Mutations in a minibinder for phosphoenolpyruvate carboxykinase

The target is bacterial phosphoenolpyruvate carboxykinase (ATP).

Target sequence: MFLTADAFGVLPPVSRLTAEQAMFHFVSGYTSKLAGTERGITEPQATFSTCFGAPFMLLHPQKYAEMLKERIQKHSSVVYLLNTGWTGGPYGIGSRLKISYTRRMVKAILNSEFDKIKFETEPFFGLSIPTNLGDLPKEIFNPVNTWKDKDSYRKYAENLKNKFDDNIKKMNVKF

Starting binder sequence: LNFSFFQYLALRFFHNFLEALEIQGEENGGEDEEELKELYEDLVIWLERDEGVSKKDARKFLKEEKKISEKEEKELRNQ

Here is the predicted structure of the unmutated complex.
């Protein structure tokens, strides 16, 4: 279970990862910084922490990604990416995804509820996302459906994808 | 404490996730505090069940990581 915050509001709040996607997101260590209590901070910053800042990184990130893939395959594990960031727009335009929604998604993962839920692939990141969960609003699962300005969504999503691609190139990691 | 690679990975995800949600809860004027407490307990149960980290060890790790994060934040403010 991978956990991120996305102040740009473009990542799905929950997605189910392939082994290759799990390796990609693990190595990227993507999150966005918001100054927590500091006033006057108006613009989020994307942050990439290789292997989520693991303090025992004695080996190249490729090796740790391979260990993760092996564990996923050995145990037939399902990996989820959770995003606690924004919805309906980026910071300043959208709103924070309600903590109650995020908690409901965590409980669904812990209780294996997604095993019986239909998933679809969203077109911007190629992530597999649920079409529903309980009584949660259905639109929250695919972020483009929460934005009024869908062209703006495409631009923000493309910019983030480029940042992912640039960061992976710097690491010389192959999946 | 001697955690495996995957136990450390799970603990790091838990800490980072809780930290992000605590910042969000502060922005909402603390109205999410009960849900954050319940989520913390659910994740502690998950760590024991699925990663084999005892509840005592998980709570100790998370308390210690919170101290480290607060110390680092204070140092950045003083620069």
């Amino acid at each position: 279970m991978f956990l991120t915050a996305d102040a740009f509001g473009v990542l799905p709040p929950v997605s189910r990862l392939t082994a290759e996607q799990a390796m990609f997101h693990f190595v990227s260590g993507y999150t966005s910084k918001l100054a927590g209590t500091e006033r006057g901070i108006t613009e989020p910053q994307a942050t990439f922490s290789t292997c989520f800042g693991a303090p025992f990184m004695l080996l190249h990130p490729q090796k740790y990604a391979e260990m993760l893939k092996e564990r996923i395959q050995k145990h037939s594990s399902v990996v989820y990416l959770l995003n606690t960031g924004w919805t309906g727009g980026p910071y300043g335009i959208g709103s924070r995804l309600k903590i109650s929604y995020t908690r409901r998604m965590v409980k669904a993962i812990l209780n294996s509820e997604f095993d019986k839920i239909k998933f679809e692939t969203e077109p911007f990141f190629g992530l597999s996302i649920p079409t529903n969960l309980g009584d949660l609003p259905k639109e929250i699962f695919n972020p483009v459906n929460t934005w009024k300005d869908k062209d703006s969504y495409r631009k923000y999503a493309e910019n983030l994808k480029n940042k992912f691609d640039d960061n992976i190139k710097k690491m010389n990691v192959k999946f | 404490l001697n955690f495996s690679f995957f136990q450390y990975l799970a603990l790091r995800f838990f800490h980072n996730f809780l930290e992000a949600l605590e910042i969000q809860g502060e922005e909402n004027g603390g109205e999410d505090e009960e849900e954050l407490k319940e989520l913390y307990e659910d994740l502690v149960i998950w760590l024991e069940r699925d990663e084999g980290v005892s509840k005592k060890d998980a709570r100790k790790f998370l308390k210690e990581e919170k101290k480290i994060s607060e110390k680092e934040e204070k140092e950045l403010r003083n620069q």

All structures and outcomes here are computed from models of the binding interface, and none is measured.

1. Is I23T expected to enhance or reduce the starting binder's affinity? Prediction: Neither, so the starting design remains the baseline. In the binder's first helix, I23 rests against target G36, whereas T23 makes a backbone hydrogen bond with target R96. Binder Q24 loses its own hydrogen bond to R96, so gain and loss may cancel.

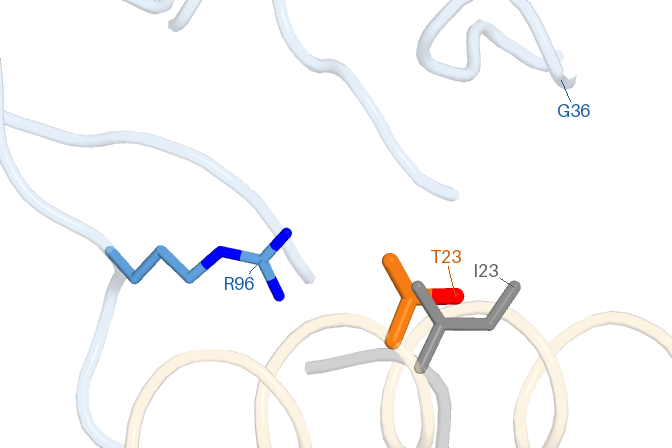
I23T with target G36 and R96, showing the old side chain in gray, the new one in orange and target residues in blue. Only one of the repeated predictions is pictured each time, with dashes for its possible hydrogen bonds; the text goes by what most predictions agree on, which may be fewer bonds.

2. Does F5L/E35D strengthen or weaken the complex? Prediction: It does neither, and the baseline stays. In the first helix, leucine at position 5 keeps target Y64 and M67 but loses F26. In the second, aspartate at 35 trades a hydrogen bond to the backbone of target S100 for a salt bridge with R103 and contact with I99. The two effects cannot be separated here.

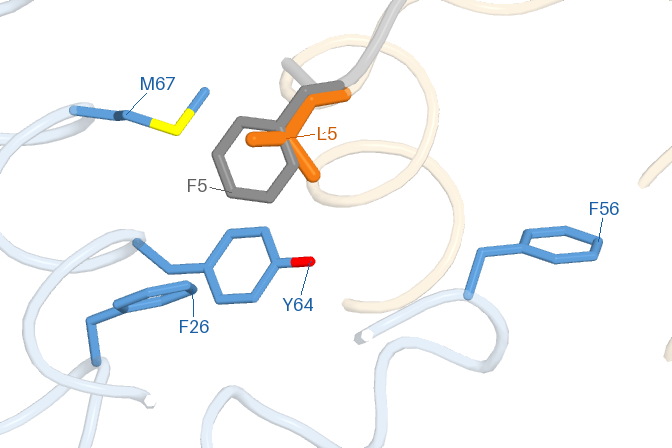
F5L with target F26, F56, Y64 and M67.

3. What is the verdict on E26N/L39M: tighter, looser or the same binding? Prediction: About the same, and neither mutation is kept. Binder position 26 has no lasting contact in either form. Methionine at 39, in the second helix, still meets target R103 but loses V106, while binder I23 loses target G36. These losses appear to cost little.

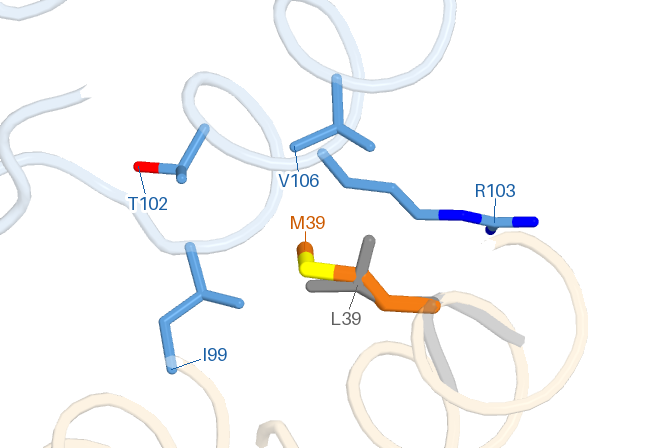
L39M with target I99, T102, R103 and V106.

4. Is L9S expected to raise or lower affinity? Prediction: Raise it, and this mutant becomes the baseline. Both leucine and serine touch target F26 from the first helix. With serine present, binder F6 also reaches F26, and binder F5 gains target C51 and A54 while giving up M67. The smaller side chain may leave room for the nearby rings to settle against the target.

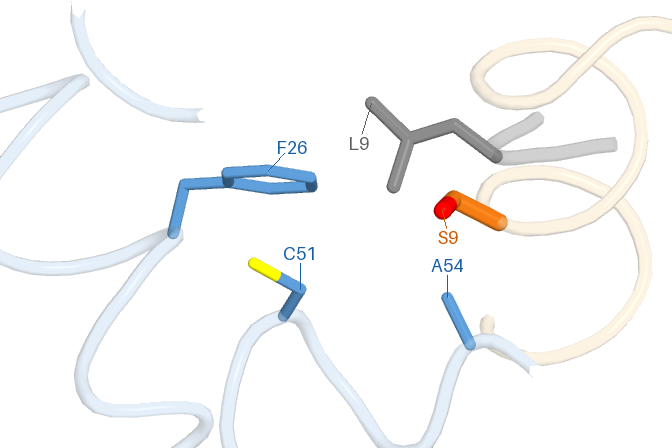
L9S with target F26, C51 and A54.

5. Does E38A make the complex stronger or weaker? Prediction: Neither, so binder E38 stays. Alanine still touches target R103 but cannot form the salt bridge, and the bridge from binder D42 to target K107 also disappears. New contacts may compensate: binder E35 meets target I99 and R103, and binder I23 meets target T37.

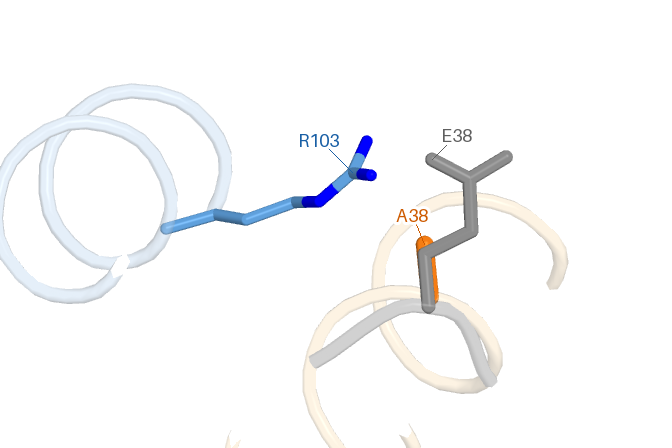
E38A with target R103.

6. Is binding tighter, looser or the same with F13Q? Prediction: Tighter, and F13Q joins the baseline. In the first helix, F13 lies against target F2, L3, F26 and F52. Glutamine keeps F2 and F52 and hydrogen-bonds to the L3 backbone. Binder S9 gains a hydrogen bond to the backbone of target C51, while binder F5 and Y8 pick up target M57 and F56, respectively. An amide probably suits this hydrophobic patch because the backbone there offers a polar partner.

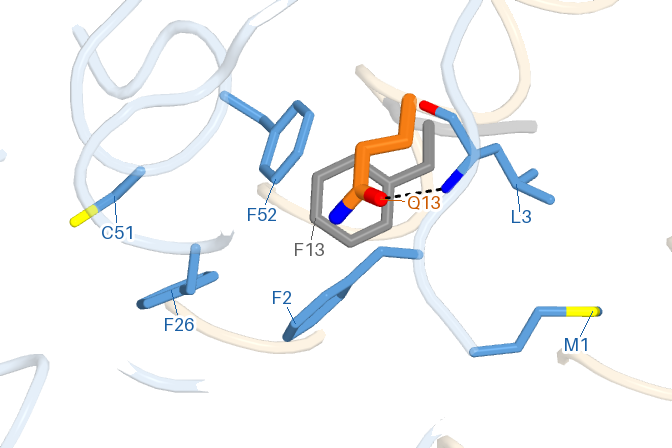
F13Q with target M1, F2, L3, F26, C51 and F52.

7. Is E35D/L39I expected to enhance or reduce affinity? Prediction: Enhance it, and both mutations carry forward. Aspartate keeps the contact with target S100 and the salt bridge to R103, and now also lies against that arginine. Isoleucine keeps target R103 and exchanges V106 for T102, while binder L21 shifts from target I99 to T102. A shorter acid and a differently branched side chain may fit this target helix better, but neither can be credited alone.

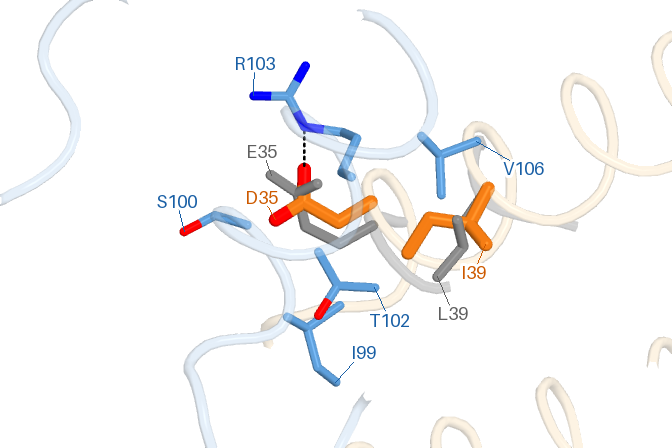
E35D/L39I with target I99, S100, T102, R103 and V106.

8. Does F5S/R12L strengthen or weaken the complex? Prediction: It does neither, and the baseline holds. Serine at 5 retains target M57 and Y64 but loses F26 and C51. Binder position 12 only grazes target F52 and G53, plus F56 when it is leucine. The contacts do not explain why losing the ring costs so little.

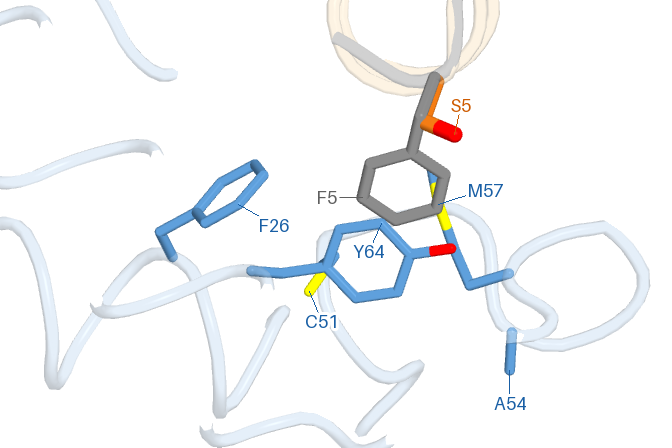
F5S with target F26, C51, A54, M57 and Y64.

9. What is the verdict on E73H: tighter, looser or the same? Prediction: About the same, so E73 stays. In the binder's third helix, glutamate just brushes target G36, while histidine rests against T37. That contact with a target loop seems to add little.

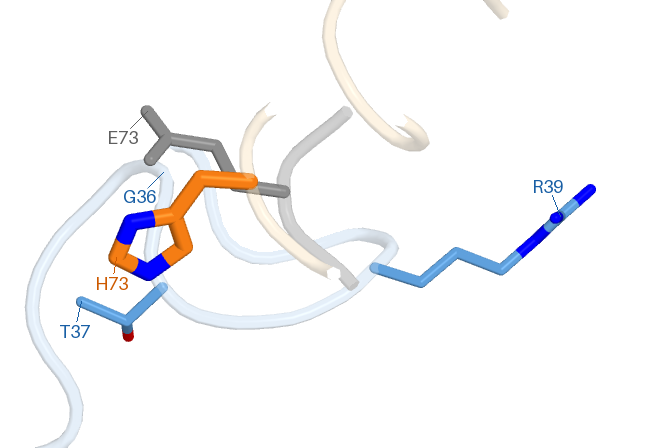
E73H with target G36, T37 and R39.

10. Is L1Q/E19R expected to raise or lower affinity? Prediction: Raise it, and the pair enters the baseline. Neither position 1, at the binder's N-terminus, nor 19, in its first helix, touches the target consistently before or after. Binder Q13 loses its packing against target L3, so the contacts do not explain the gain. The more positive net charge or more polar terminus could contribute, but neither mutation is tested alone.

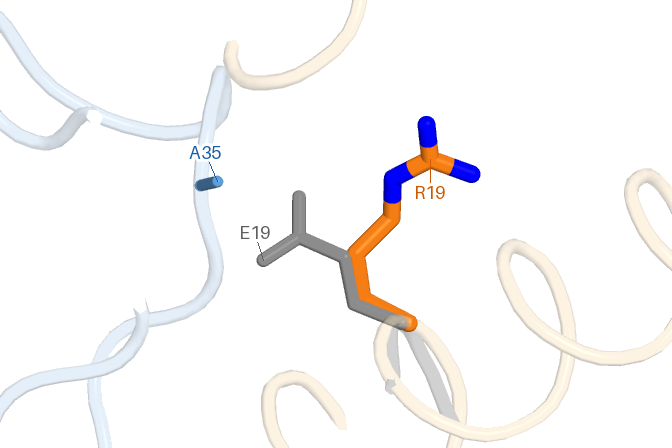
E19R with target A35.

11. Does F5L/I23T make the complex stronger or weaker? Prediction: Neither, and the pair is dropped. Binder F5 spans target F26, C51, G53, F56, M57 and Y64, of which leucine keeps F26 and Y64. Position 23 remains at the fringe, near target T37. Binder Y8 moves from target F56 to A54 and P55, and binder E38 loses its bridge to target R103. A new backbone hydrogen bond between binder D50 and target R71 may help offset the losses.

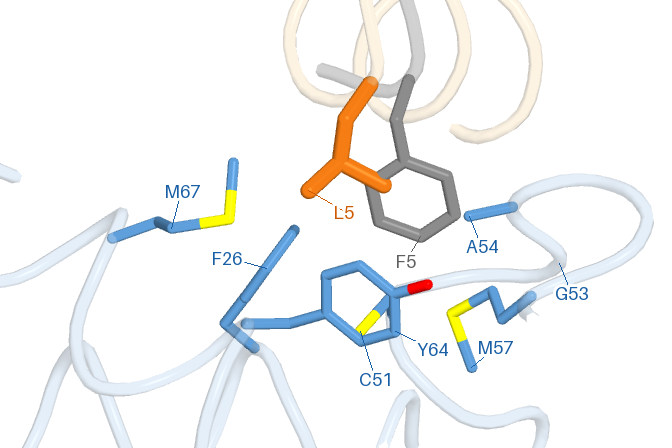
F5L with target F26, C51, G53, A54, M57, Y64 and M67.

12. Is binding tighter, looser or the same with G25V? Prediction: Much the same, so G25 stays. Either residue only skims target I99 from the first helix. Binder L21 and D35 gain I99 as binder L36 loses it; L21 also leaves target T102, and binder L43 reaches target M1. The packing appears to be redistributed without net benefit.

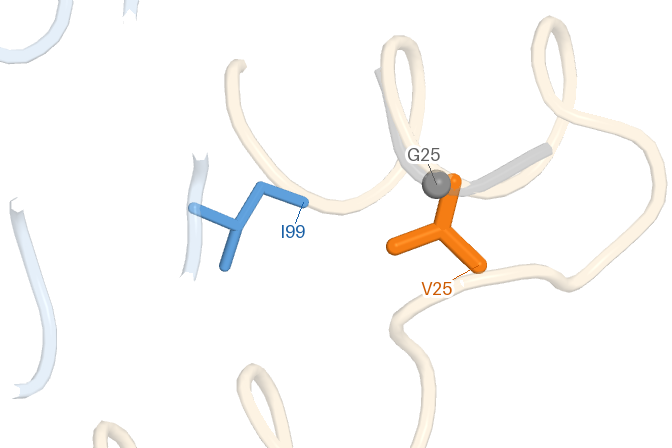
G25V with target I99.

13. Is L76N expected to enhance or reduce affinity? Prediction: Neither, and the baseline is unchanged. In the third helix, L76 lies along target loop residues T37, E38 and R39. Asparagine loses T37 but hydrogen-bonds to the R39 backbone, plausibly an even exchange on this polar surface.

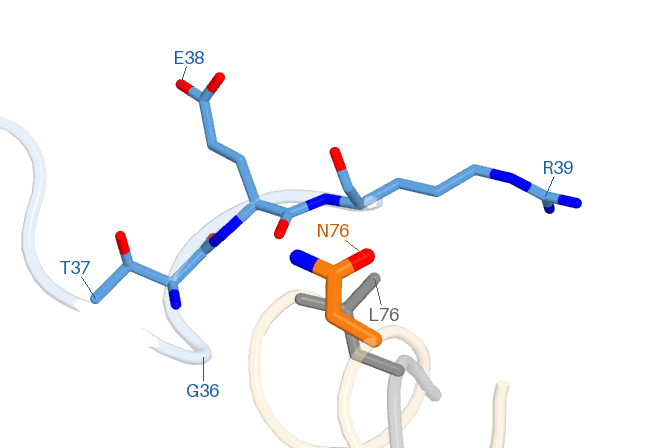
L76N with target G36, T37, E38 and R39.

14. Does I23T/L36D strengthen or weaken the complex? Prediction: It weakens it greatly, and the baseline stays. In the second helix, L36 sits against target I99, which aspartate hardly reaches. Position 23 remains marginal near target T37, and binder F5, Y8 and L21 each swap a contact. Since I23T makes little difference in mutants 1 and 11, L36D is the likelier cause, though it is not tested alone. A charge beside hydrophobic I99 could be costly to strip of water, and aspartate may also destabilize the helix.

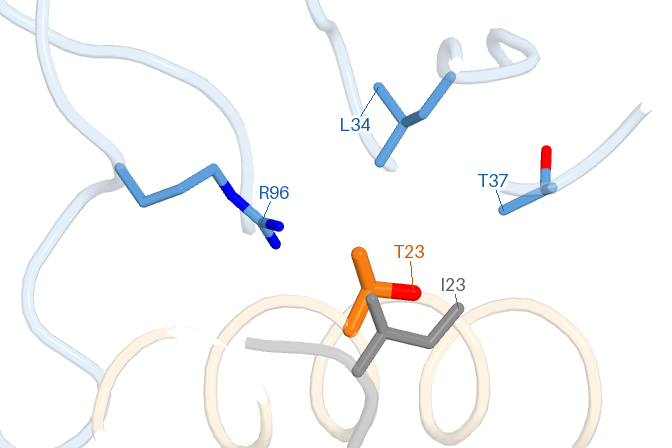
I23T with target L34, T37 and R96.

15. What is the verdict on L76Y: tighter, looser or the same? Prediction: About the same, so leucine is retained. Tyrosine touches target T37, E38 and R39 just as leucine does, which suggests that this loop offers little extra to a larger side chain.

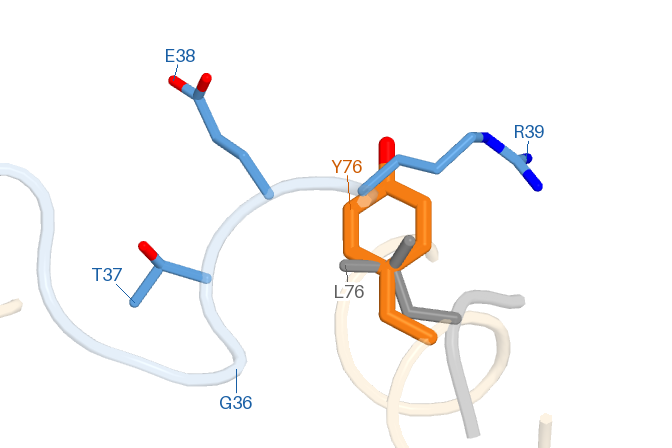
L76Y with target G36, T37, E38 and R39.

16. Is F5Y expected to raise or lower affinity? Prediction: Neither, and F5 stays. Tyrosine keeps target F26, C51, G53, M57 and Y64, loses F56, and hydrogen-bonds to the backbone of C51 and G53. Those bonds may only repay the lost contact and the cost of removing the hydroxyl from water.

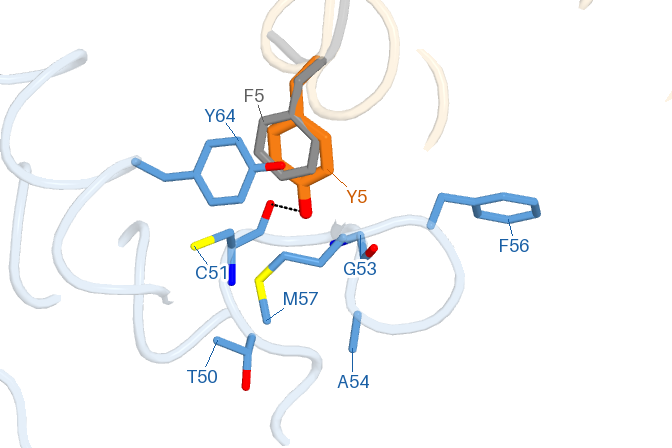
F5Y with target T50, C51, G53, A54, F56, M57 and Y64.

17. Does L76K strengthen or weaken the complex? Prediction: It does neither, and the mutation is not kept. Lysine loses target T37 and R39 and touches only target E38, with no salt bridge despite their opposite charges. Together with the asparagine and tyrosine results, this suggests that side-chain identity matters little at 76.

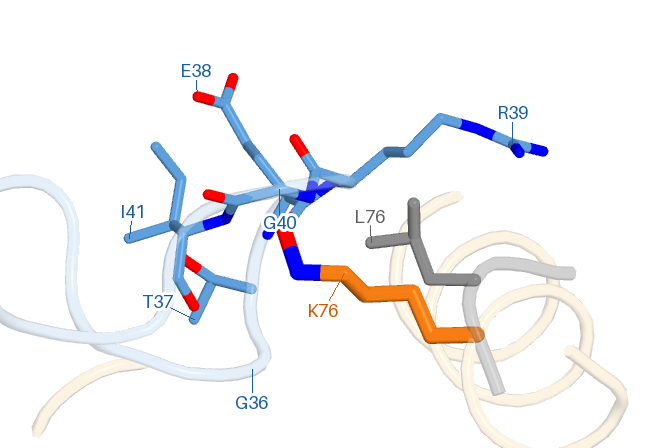
L76K with target G36, T37, E38, R39, G40 and I41.

The best design overall is mutant 10, which carries L1Q/L9S/F13Q/E19R/E35D/L39I. It is predicted to bind far better than the start, and its interface is modelled with confidence.

Final binder sequence: QNFSFFQYSALRQFHNFLRALEIQGEENGGEDEEDLKEIYEDLVIWLERDEGVSKKDARKFLKEEKKISEKEEKELRNQ

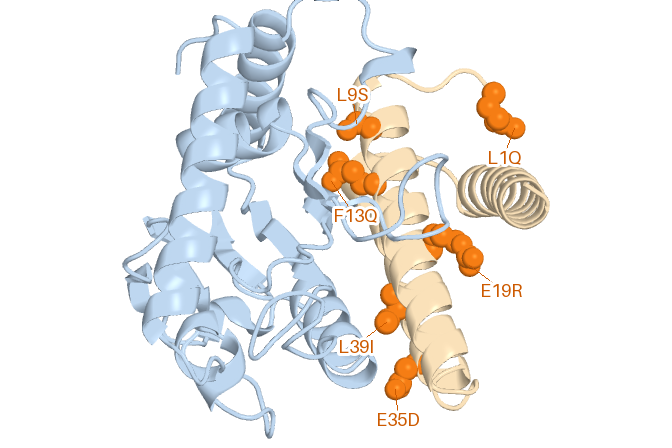
The whole final complex, with the target in pale blue, the binder in pale orange and side chains that differ from the start as orange spheres.

What does this target want from a binder? Along the first helix, the predictions favor hydrophobic packing interspersed with polar side chains that reach the target's backbone. Binder F5, F6 and Y8 cover the patch around target F26, F56 and Y64, while binder F14, F17 and L21 cover target L3, T84 and T102. Between these groups, a small serine at 9 and a glutamine at 13 are preferred to leucine and phenylalanine, each supported by a single mutation. Farther along, binder Q24 hydrogen-bonds to target R96 and L97.

In the second helix, the predictions favor D35 and I39 together against target S100, T102 and R103, and probably a hydrophobic residue at 36 against target I99. Binder L43, I45 and W46 add packing around target V106 and L110. Acids meet the target's basic residues: binder D35 and E38 pair with target R103, binder D42 with target K107, and binder E51 with target R71. Away from direct contact, binder Q1 and R19 are favored as a pair, for unclear reasons.

The main thing to avoid appears to be aspartate at binder position 36. The substitutions tried at 5, 38, 73 and 76 are tolerated without predicted gain, so an added contact or hydrogen bond is not enough reason to expect tighter binding.